User: A phenylalanine sits among valines, serines and charged residues on the helical surface of my target, corrinoid adenosyltransferase from Paracholeplasma. The binder is a 78-residue minibinder.

Target: MKIYTKRGDLGETDLIGKRTLKSDVIIELVGQIDEACVRIAYCKHEINHQEVLDELSSINNHLFTISSALVDVNHRLNLSISDQSVASLEMKIDQIEASLVPLKNFITYDGTLAAIHISSLRSQIRSIERLLVKVEANKEMIQYVNRLSDYLFVLMRQINKEAGNKEKKLETIK

Starting binder: SLDEELREQLKGLSPERRDRIRILLRIIIRKAAESDEDERRDYAAIFVFLARIYGGMSPEEARRLFLRLVREVREERQ

Backbone model:
């Protein structure tokens, strides 16, 4: 048995009733969101901090909501991201930043395995944000994903600090 | 029951992921059971897409499941 179908994943396109450039981007977005959820699972495997685990589960739920809303093209389900979800991320960013030394330089993304997985997740989230903008997704969805990138950055720094890892500066031109 | 059947179809997933998908698919089936044919087509497309991406079903399996579950919900309401 072949493990792939020849251009044959047209089923998703056919199910939404037509092939368009926008629906091709929506299909890519849903695939990337599914990848992000797998990357969240890797992060959770490496993290023992219950508050972080709870937030990663909440992020997983919000990403599932975004994915479901993207395929609900006729808005039958009224799926949305609330302003309170964005505000919650902002509050958590502020809490983490209060415990970090301000950055003076760009830093590298190495460190513990947990921090590396968080960095990998952040890279995926940035790609998802660009595609959400491209399909003109709901403003709150774009805001949530944008703020999520900031949260994952400060979380990476917190994890490395707590493990005793030194942040390495990118070499700068003086 | 609808919940029991959806749990069975999704048992290969983690409990957390299974519960989220099950709840949404249950809502879709119940709304589709109350819908006219055009609305039901929209719900079918959403159901099939989600069942395929998150549930690992083929499009035909997902479509057959959708139609069977909608019929069962309609029969319960009679």
């Amino acid at each position: 048995m072949k493990i792939y179908t020849k251009r044959g994943d047209l089923g998703e396109t056919d199910l939404i009733g037509k092939r368009t450039l926008k629906s091709d981007v929506i299909i890519e977005l849903v695939g990337q969101i599914d990848e992000a959820c797998v990357r969240i699972a890797y992060c959770k495997h490496e993290i023992n901090h219950q508050e972080v685990l709870d937030e990663l589960s909440s992020i997983n739920n919000h990403l599932f909501t975004i994915s479901s809303a993207l395929v609900d093209v006729n808005h039958r389900l009224n799926l949305s991201i609330s302003d309170q979800s964005v505000a919650s991320l902002e509050m958590k960013i502020d809490q983490i930043e209060a415990s970090l030394v301000p950055l003076k330089n760009f830093i590298t993304y190495d460190g513990t395995l947990a921090a590396i997985h968080i960095s990998s997740l952040r890279s995926q989230i940035r790609s998802i944000e660009r595609l959400l903008v491209k399909v003109e997704a709901n403003k709150e969805m774009i805001q949530y994903v944008n703020r999520l990138s900031d949260y994952l950055f400060v979380l990476m720094r917190q994890i490395n600090k707590e493990a005793g890892n030194k942040e390495k500066k990118l070499e700068t031109i003086k | 029951s609808l919940d029991e059947e959806l749990r069975e179809q999704l048992k290969g997933l983690s409990p957390e992921r299974r519960d989220r998908i099950r709840i949404l698919l249950r809502i879709i089936i119940r709304k589709a059971a109350e819908s006219d044919e055009d609305e039901r087509r929209d719900y079918a497309a959403i159901f099939v897409f989600l069942a395929r991406i998150y549930g690992g079903m083929s499009p035909e399996e997902a479509r057959r499941l959708f139609l069977r579950l909608v019929r069962e919900v309609r029969e319960e309401r009679q």

How do they meet?

Model: Binder helix 2 lies against that residue, target Phe64, and reaches Leu77 in a target loop. Binder helix 3 meets the target's Val30 and Val71 and its loop residues Asp72, Asn74 and Arg76. Every structure and every verdict on binding here is computed, not measured. Each trial is compared with the parent, the best design so far.

User: The first trial changes binder tyrosine 43 to phenylalanine, leucine 50 to phenylalanine and glycine 55 to alanine. What happens?

Model: Predicted binding is improved, and this becomes the parent. Binder Phe43 rests against target Arg76 and Leu77, as the tyrosine does. Phe50 settles onto target Ser68 and Val71, which the leucine only grazes, while position 55 has no lasting contact either way. The pose shifts: binder Ile46 gains target Val71, but binder Glu16, Arg20 and Tyr54 lose target Lys44, Asn61 and Phe64, respectively. Fuller packing at 50 may help, though no substitution can take sole credit.

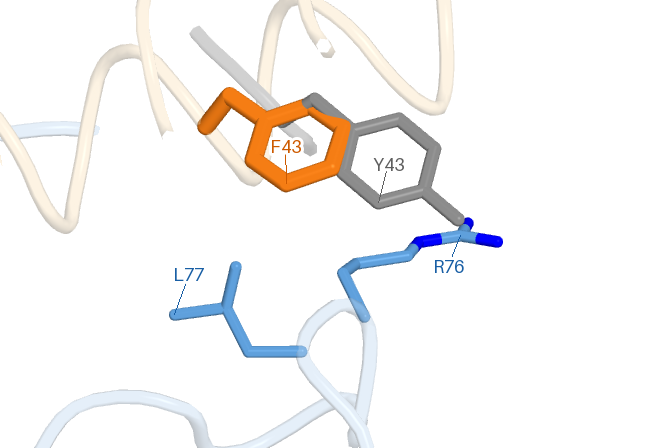
Tyrosine 43 to phenylalanine beside target Arg76 and Leu77, with the old side chain gray, the new one orange and target residues blue. Dashes in these pictures mark polar contacts in a single prediction; the text goes by what most predictions agree on, which may be fewer bonds.

User: What about isoleucine 46 to arginine?

Model: This is predicted to impair binding severely. Binder Ile46 sits against target Val71 and Asp72, whereas the variant has no reliable placement. Despite the nearby aspartate, a long, charged side chain probably fits poorly against the valine.

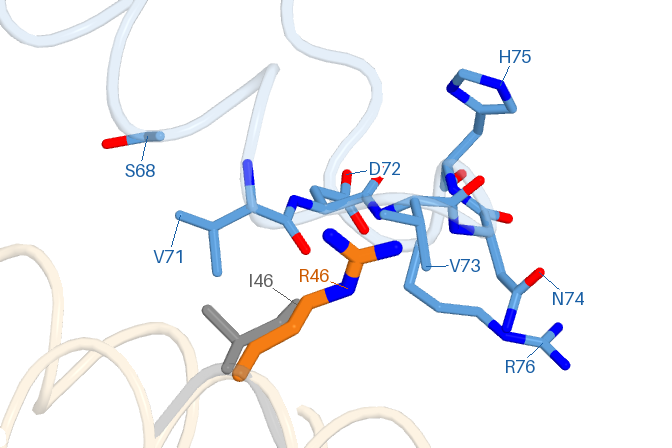
Isoleucine 46 to arginine, overlaid on the parent's pose, near target Val71, Asp72 and Asn74.

User: And arginine 20 to tyrosine, in helix 2?

Model: Predicted binding is much weaker. Binder Arg20 lies along target Asn60 and Phe64; tyrosine keeps Phe64 and hydrogen-bonds to Thr65 but leaves Asn60. In the shifted pose, binder Glu16 pairs with target Lys44 and binder Arg17 meets target Cys37, while binder Tyr54 leaves target Asp34. The rigid ring may suit this partly polar patch less than a flexible arginine does.

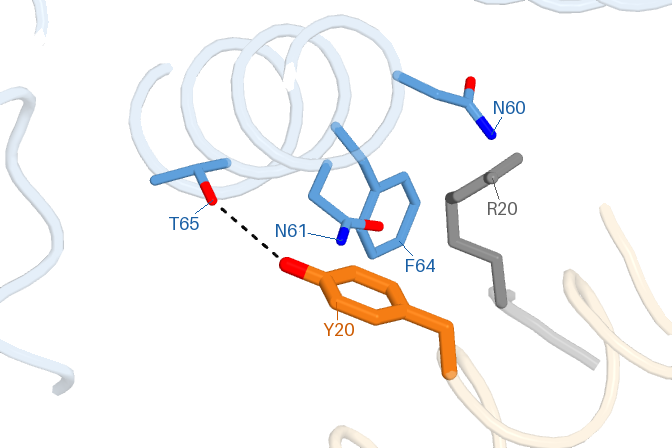
Arginine 20 to tyrosine, with target Asn60, Asn61, Phe64 and Thr65.

User: How does isoleucine 21 to valine fare, together with valine 48 to isoleucine?

Model: The pair is expected to help, and both enter the parent. Binder Val21 touches target Phe64 just as isoleucine does, and position 48 has no persistent target contact before or after. The contacts do not explain the gain.

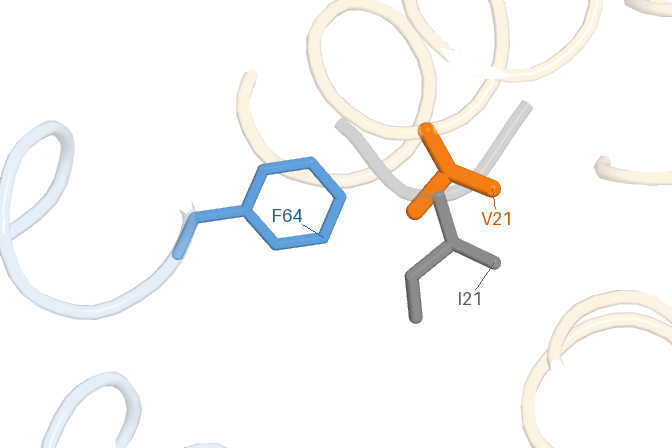
Isoleucine 21 to valine beside target Phe64.

User: What does alanine 45 to glycine do?

Model: Predicted binding is essentially unchanged, so the parent keeps alanine. Binder Ala45 has no regular partner, and glycine only brushes target Leu15 and Ile16. The methyl group seems to add little to the interface.

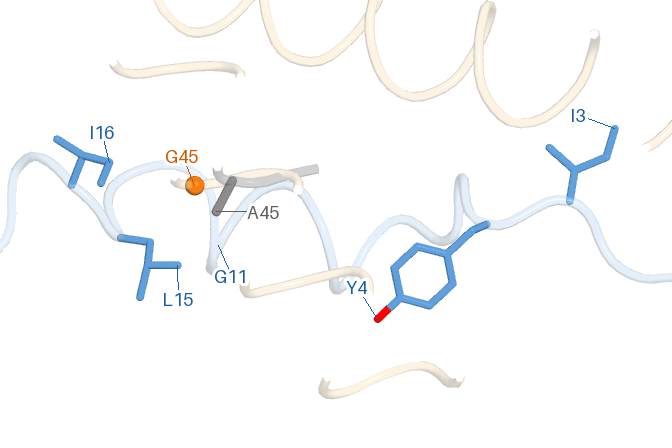
Alanine 45 to glycine near target Ile3, Leu15 and Ile16.

User: Suppose phenylalanine 50 goes to tyrosine.

Model: That is predicted to be strongly deleterious. Binder Tyr50 keeps target Val71, but a hydrogen bond to Ser68 replaces the packing against it. The pose moves, and binder Leu24 also loses target Ser68. The hydroxyl probably needs room that this close fit lacks, and its hydrogen bond does not compensate.

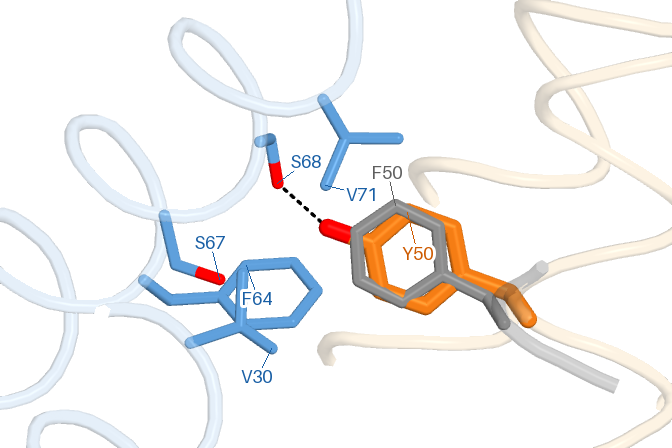
Phenylalanine 50 to tyrosine among target Phe64, Ser67, Ser68 and Val71.

User: What about phenylalanine 43 to leucine with tyrosine 54 to proline?

Model: Together they are expected to hurt badly, leaving the binder's placement uncertain. In the parent, binder Phe43 covers target Arg76 and Leu77, and binder Tyr54 touches and hydrogen-bonds to target Asp34. Leucine lacks the flat ring, while proline removes the hydroxyl and may distort helix 3. Either could be responsible.

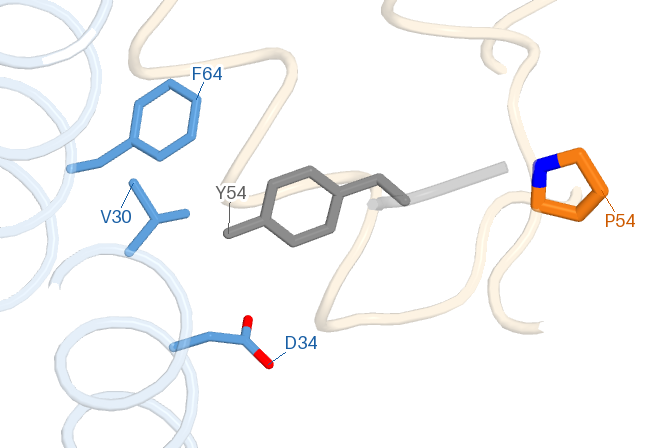
Tyrosine 54 to proline, overlaid on the parent's pose, with target Val30, Asp34 and Phe64.

User: And aspartate 42 to glutamine?

Model: Predicted binding is sharply reduced. Binder Asp42 nestles against target Asn74 and Arg76, with a hydrogen bond to the first and a salt bridge to the second. Glutamine still touches Asn74 and hydrogen-bonds to Arg76, but the salt bridge is gone and the pose shifts. A short, negative side chain appears to suit this loop better than a longer, neutral one.

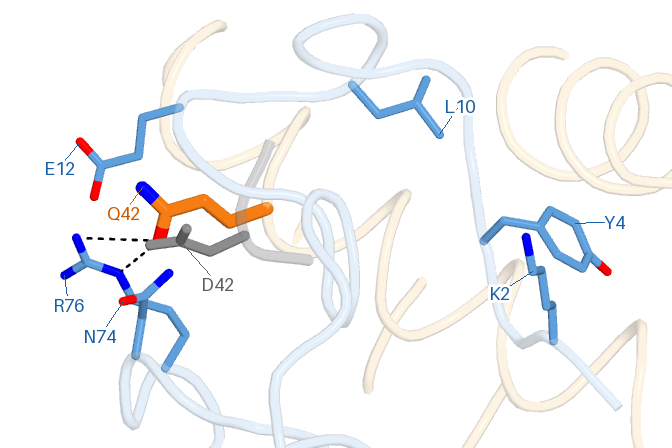
Aspartate 42 to glutamine near target Asn74 and Arg76.

User: What follows from glutamate 39 to lysine plus isoleucine 46 to alanine?

Model: Predicted binding is far weaker, and no dependable pose emerges. Binder Glu39 forms a salt bridge with target Arg76, so lysine would put like charges together. Alanine at 46 would remove most of the surface that meets target Val71 and Asp72. Both are plausible causes, and this trial cannot separate them.

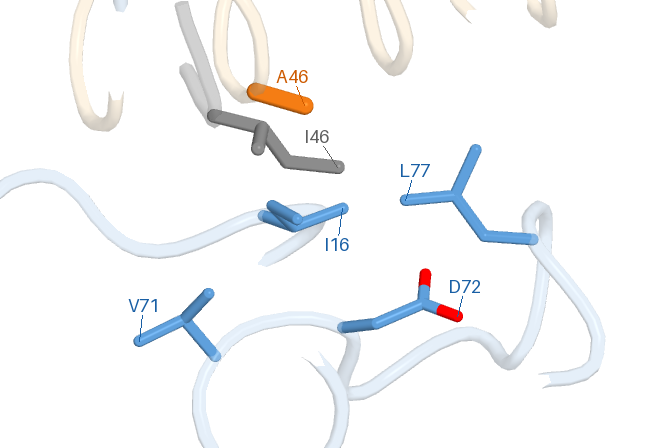
Isoleucine 46 to alanine, with target Ile16, Val71, Asp72 and Leu77.

User: How about phenylalanine 49 to histidine?

Model: It is expected to hurt considerably. Binder Phe49 spans target Ile27, Val30 and Val71, while histidine holds only Val71 in a shifted pose. A smaller, more polar ring is probably a poor cover for this nonpolar patch.

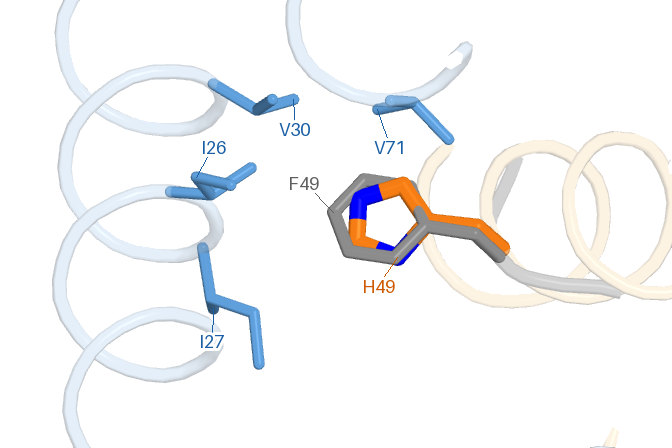
Phenylalanine 49 to histidine among target Ile26, Ile27, Val30 and Val71.

User: And glutamate 16 to isoleucine with isoleucine 28 to arginine?

Model: The combination is predicted to impair binding greatly, and the binder cannot be placed with confidence. In the parent, binder Glu16 only skims target Lys44 and Asn60, while binder Ile28 leans on target Leu77. Putting a charge against that leucine may be the larger problem, but neither substitution is tested alone.

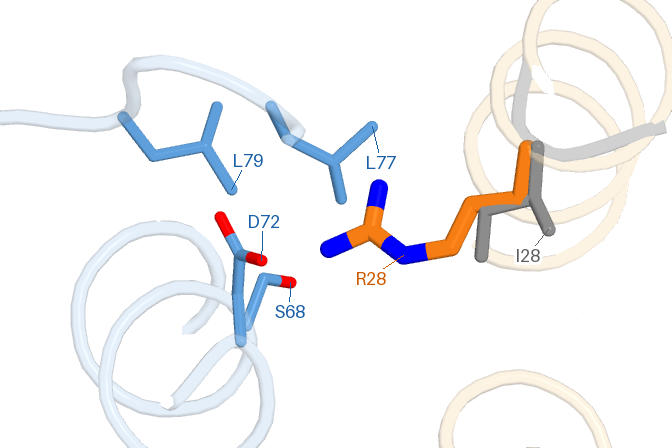
Isoleucine 28 to arginine, overlaid on the parent's pose, near target Ser68, Asp72, Leu77 and Leu79.

User: What does isoleucine 53 to arginine do?

Model: This substitution is predicted to be beneficial, and it joins the parent. Binder Ile53 makes no sustained target contact. With a shift in pose, arginine lies against target Val30 and forms a salt bridge with Asp34. Its shape likely suits the spot, offering a hydrocarbon stem to the valine and a positive tip to the aspartate.

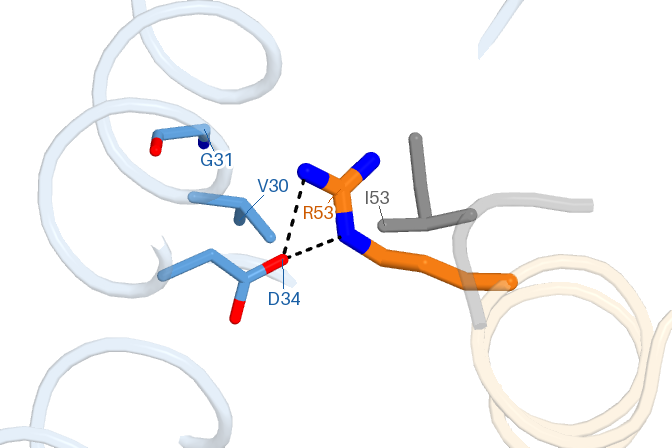
Isoleucine 53 to arginine, with target Val30, Gly31 and Asp34.

User: What about phenylalanine 43 to glutamine?

Model: Predicted binding is greatly reduced, with no trustworthy pose. Binder Phe43 lies against target Arg76 and Leu77, as the original tyrosine does. A flat ring can meet both an arginine and a leucine, which a flexible, polar glutamine probably does poorly.

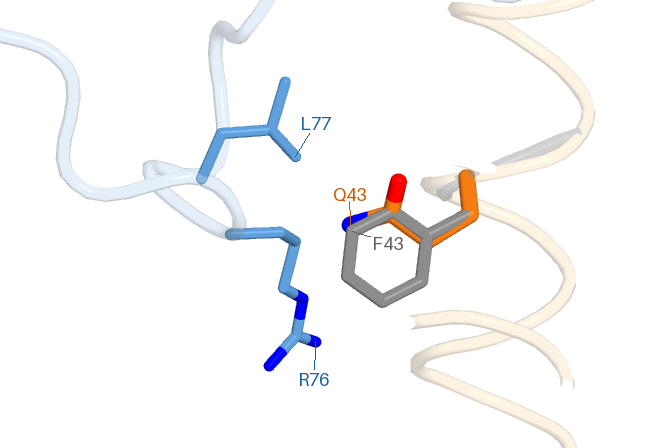
Phenylalanine 43 to glutamine, overlaid on the parent's pose, beside target Arg76 and Leu77.

User: And arginine 53 to glycine together with arginine 63 to methionine?

Model: These are predicted to be deleterious. Binder Gly53 gives up the contact with target Val30 and the salt bridge to Asp34, and as the pose shifts, binder Tyr54 stops resting on that aspartate. Binder position 63, in helix 4, has no stable target contact in either form. Losing Arg53 is the likelier cause, though it is not isolated here.

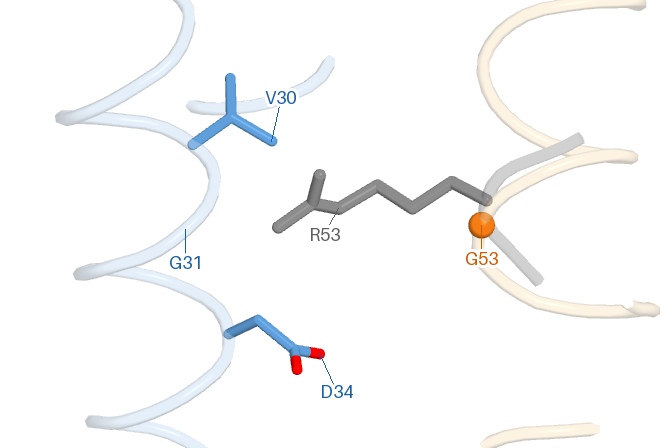
Arginine 53 to glycine near target Val30, Gly31 and Asp34.

User: How does arginine 22 to lysine fare?

Model: It is predicted to be neutral, and the parent stays. Neither side chain at this helix 2 position engages the target, and the charge is preserved, so there is little to gain or lose.

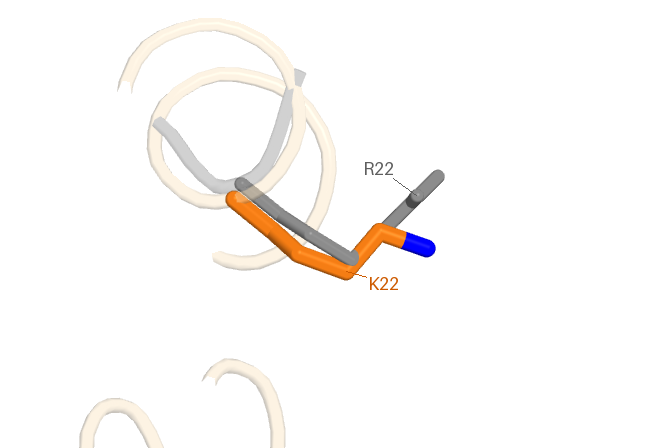
Arginine 22 to lysine, with no target residue close enough to be drawn.

User: What about alanine 45 to proline with isoleucine 46 to leucine?

Model: Predicted binding is weaker. Binder Leu46 keeps the isoleucine's contacts with target Val71, Asp72 and Leu77, and position 45 goes from grazing target Ile16 to grazing Leu15. Binder Phe49 gains target Ile27, but binder Glu39 loses its contact and salt bridge with target Arg76. Proline may strain helix 3, or leucine's different branching may nudge it.

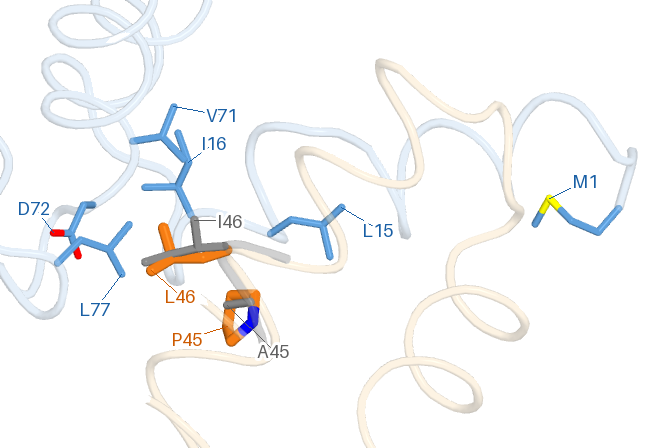
Isoleucine 46 to leucine and alanine 45 to proline, with target Leu15, Ile16, Val71, Asp72 and Leu77.

User: Which design is best overall?

Model: It is the parent carrying Val21, Phe43, Ile48, Phe50, Arg53 and Ala55. Its predicted binding is far stronger than the starting binder's, and its interface is modelled with confidence.

Final binder: SLDEELREQLKGLSPERRDRVRILLRIIIRKAAESDEDERRDFAAIFIFFARRYAGMSPEEARRLFLRLVREVREERQ

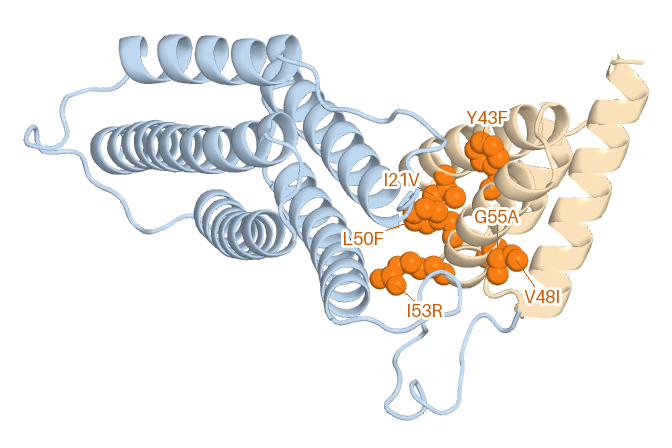
The whole final complex, with the target pale blue, the binder pale orange and side chains that differ from the start as orange spheres.

User: So what does this target want from a binder?

Model: The predictions favor a nonpolar center with matched charges around it. On binder helix 3, that means phenylalanine at 49 and 50 over the target's Val30, Ser68 and Val71, isoleucine at 46 against target Val71, Asp72 and Leu77, and an aromatic ring at 43 against target Arg76 and Leu77. On helix 2, Val21 and Leu24 cover target Phe64, and Ile28 meets target Leu77.

Among polar contacts, they favor binder Asp42 facing target Asn74 and Arg76, Arg53 reaching target Asp34, and Arg20 along target Asn60, Asn61 and Phe64. Binder Glu39 pairs with target Arg76 and Tyr54 hydrogen-bonds to target Asp34, though neither is changed alone.

They disfavor more polar replacements at binder positions 43, 46, 49 and 50, a neutral glutamine at 42 and a tyrosine at 20. Proline in helix 3 and arginine at 28 also look risky, on evidence from paired substitutions only. A new hydrogen bond is not expected to help when it comes at the cost of close packing or a salt bridge.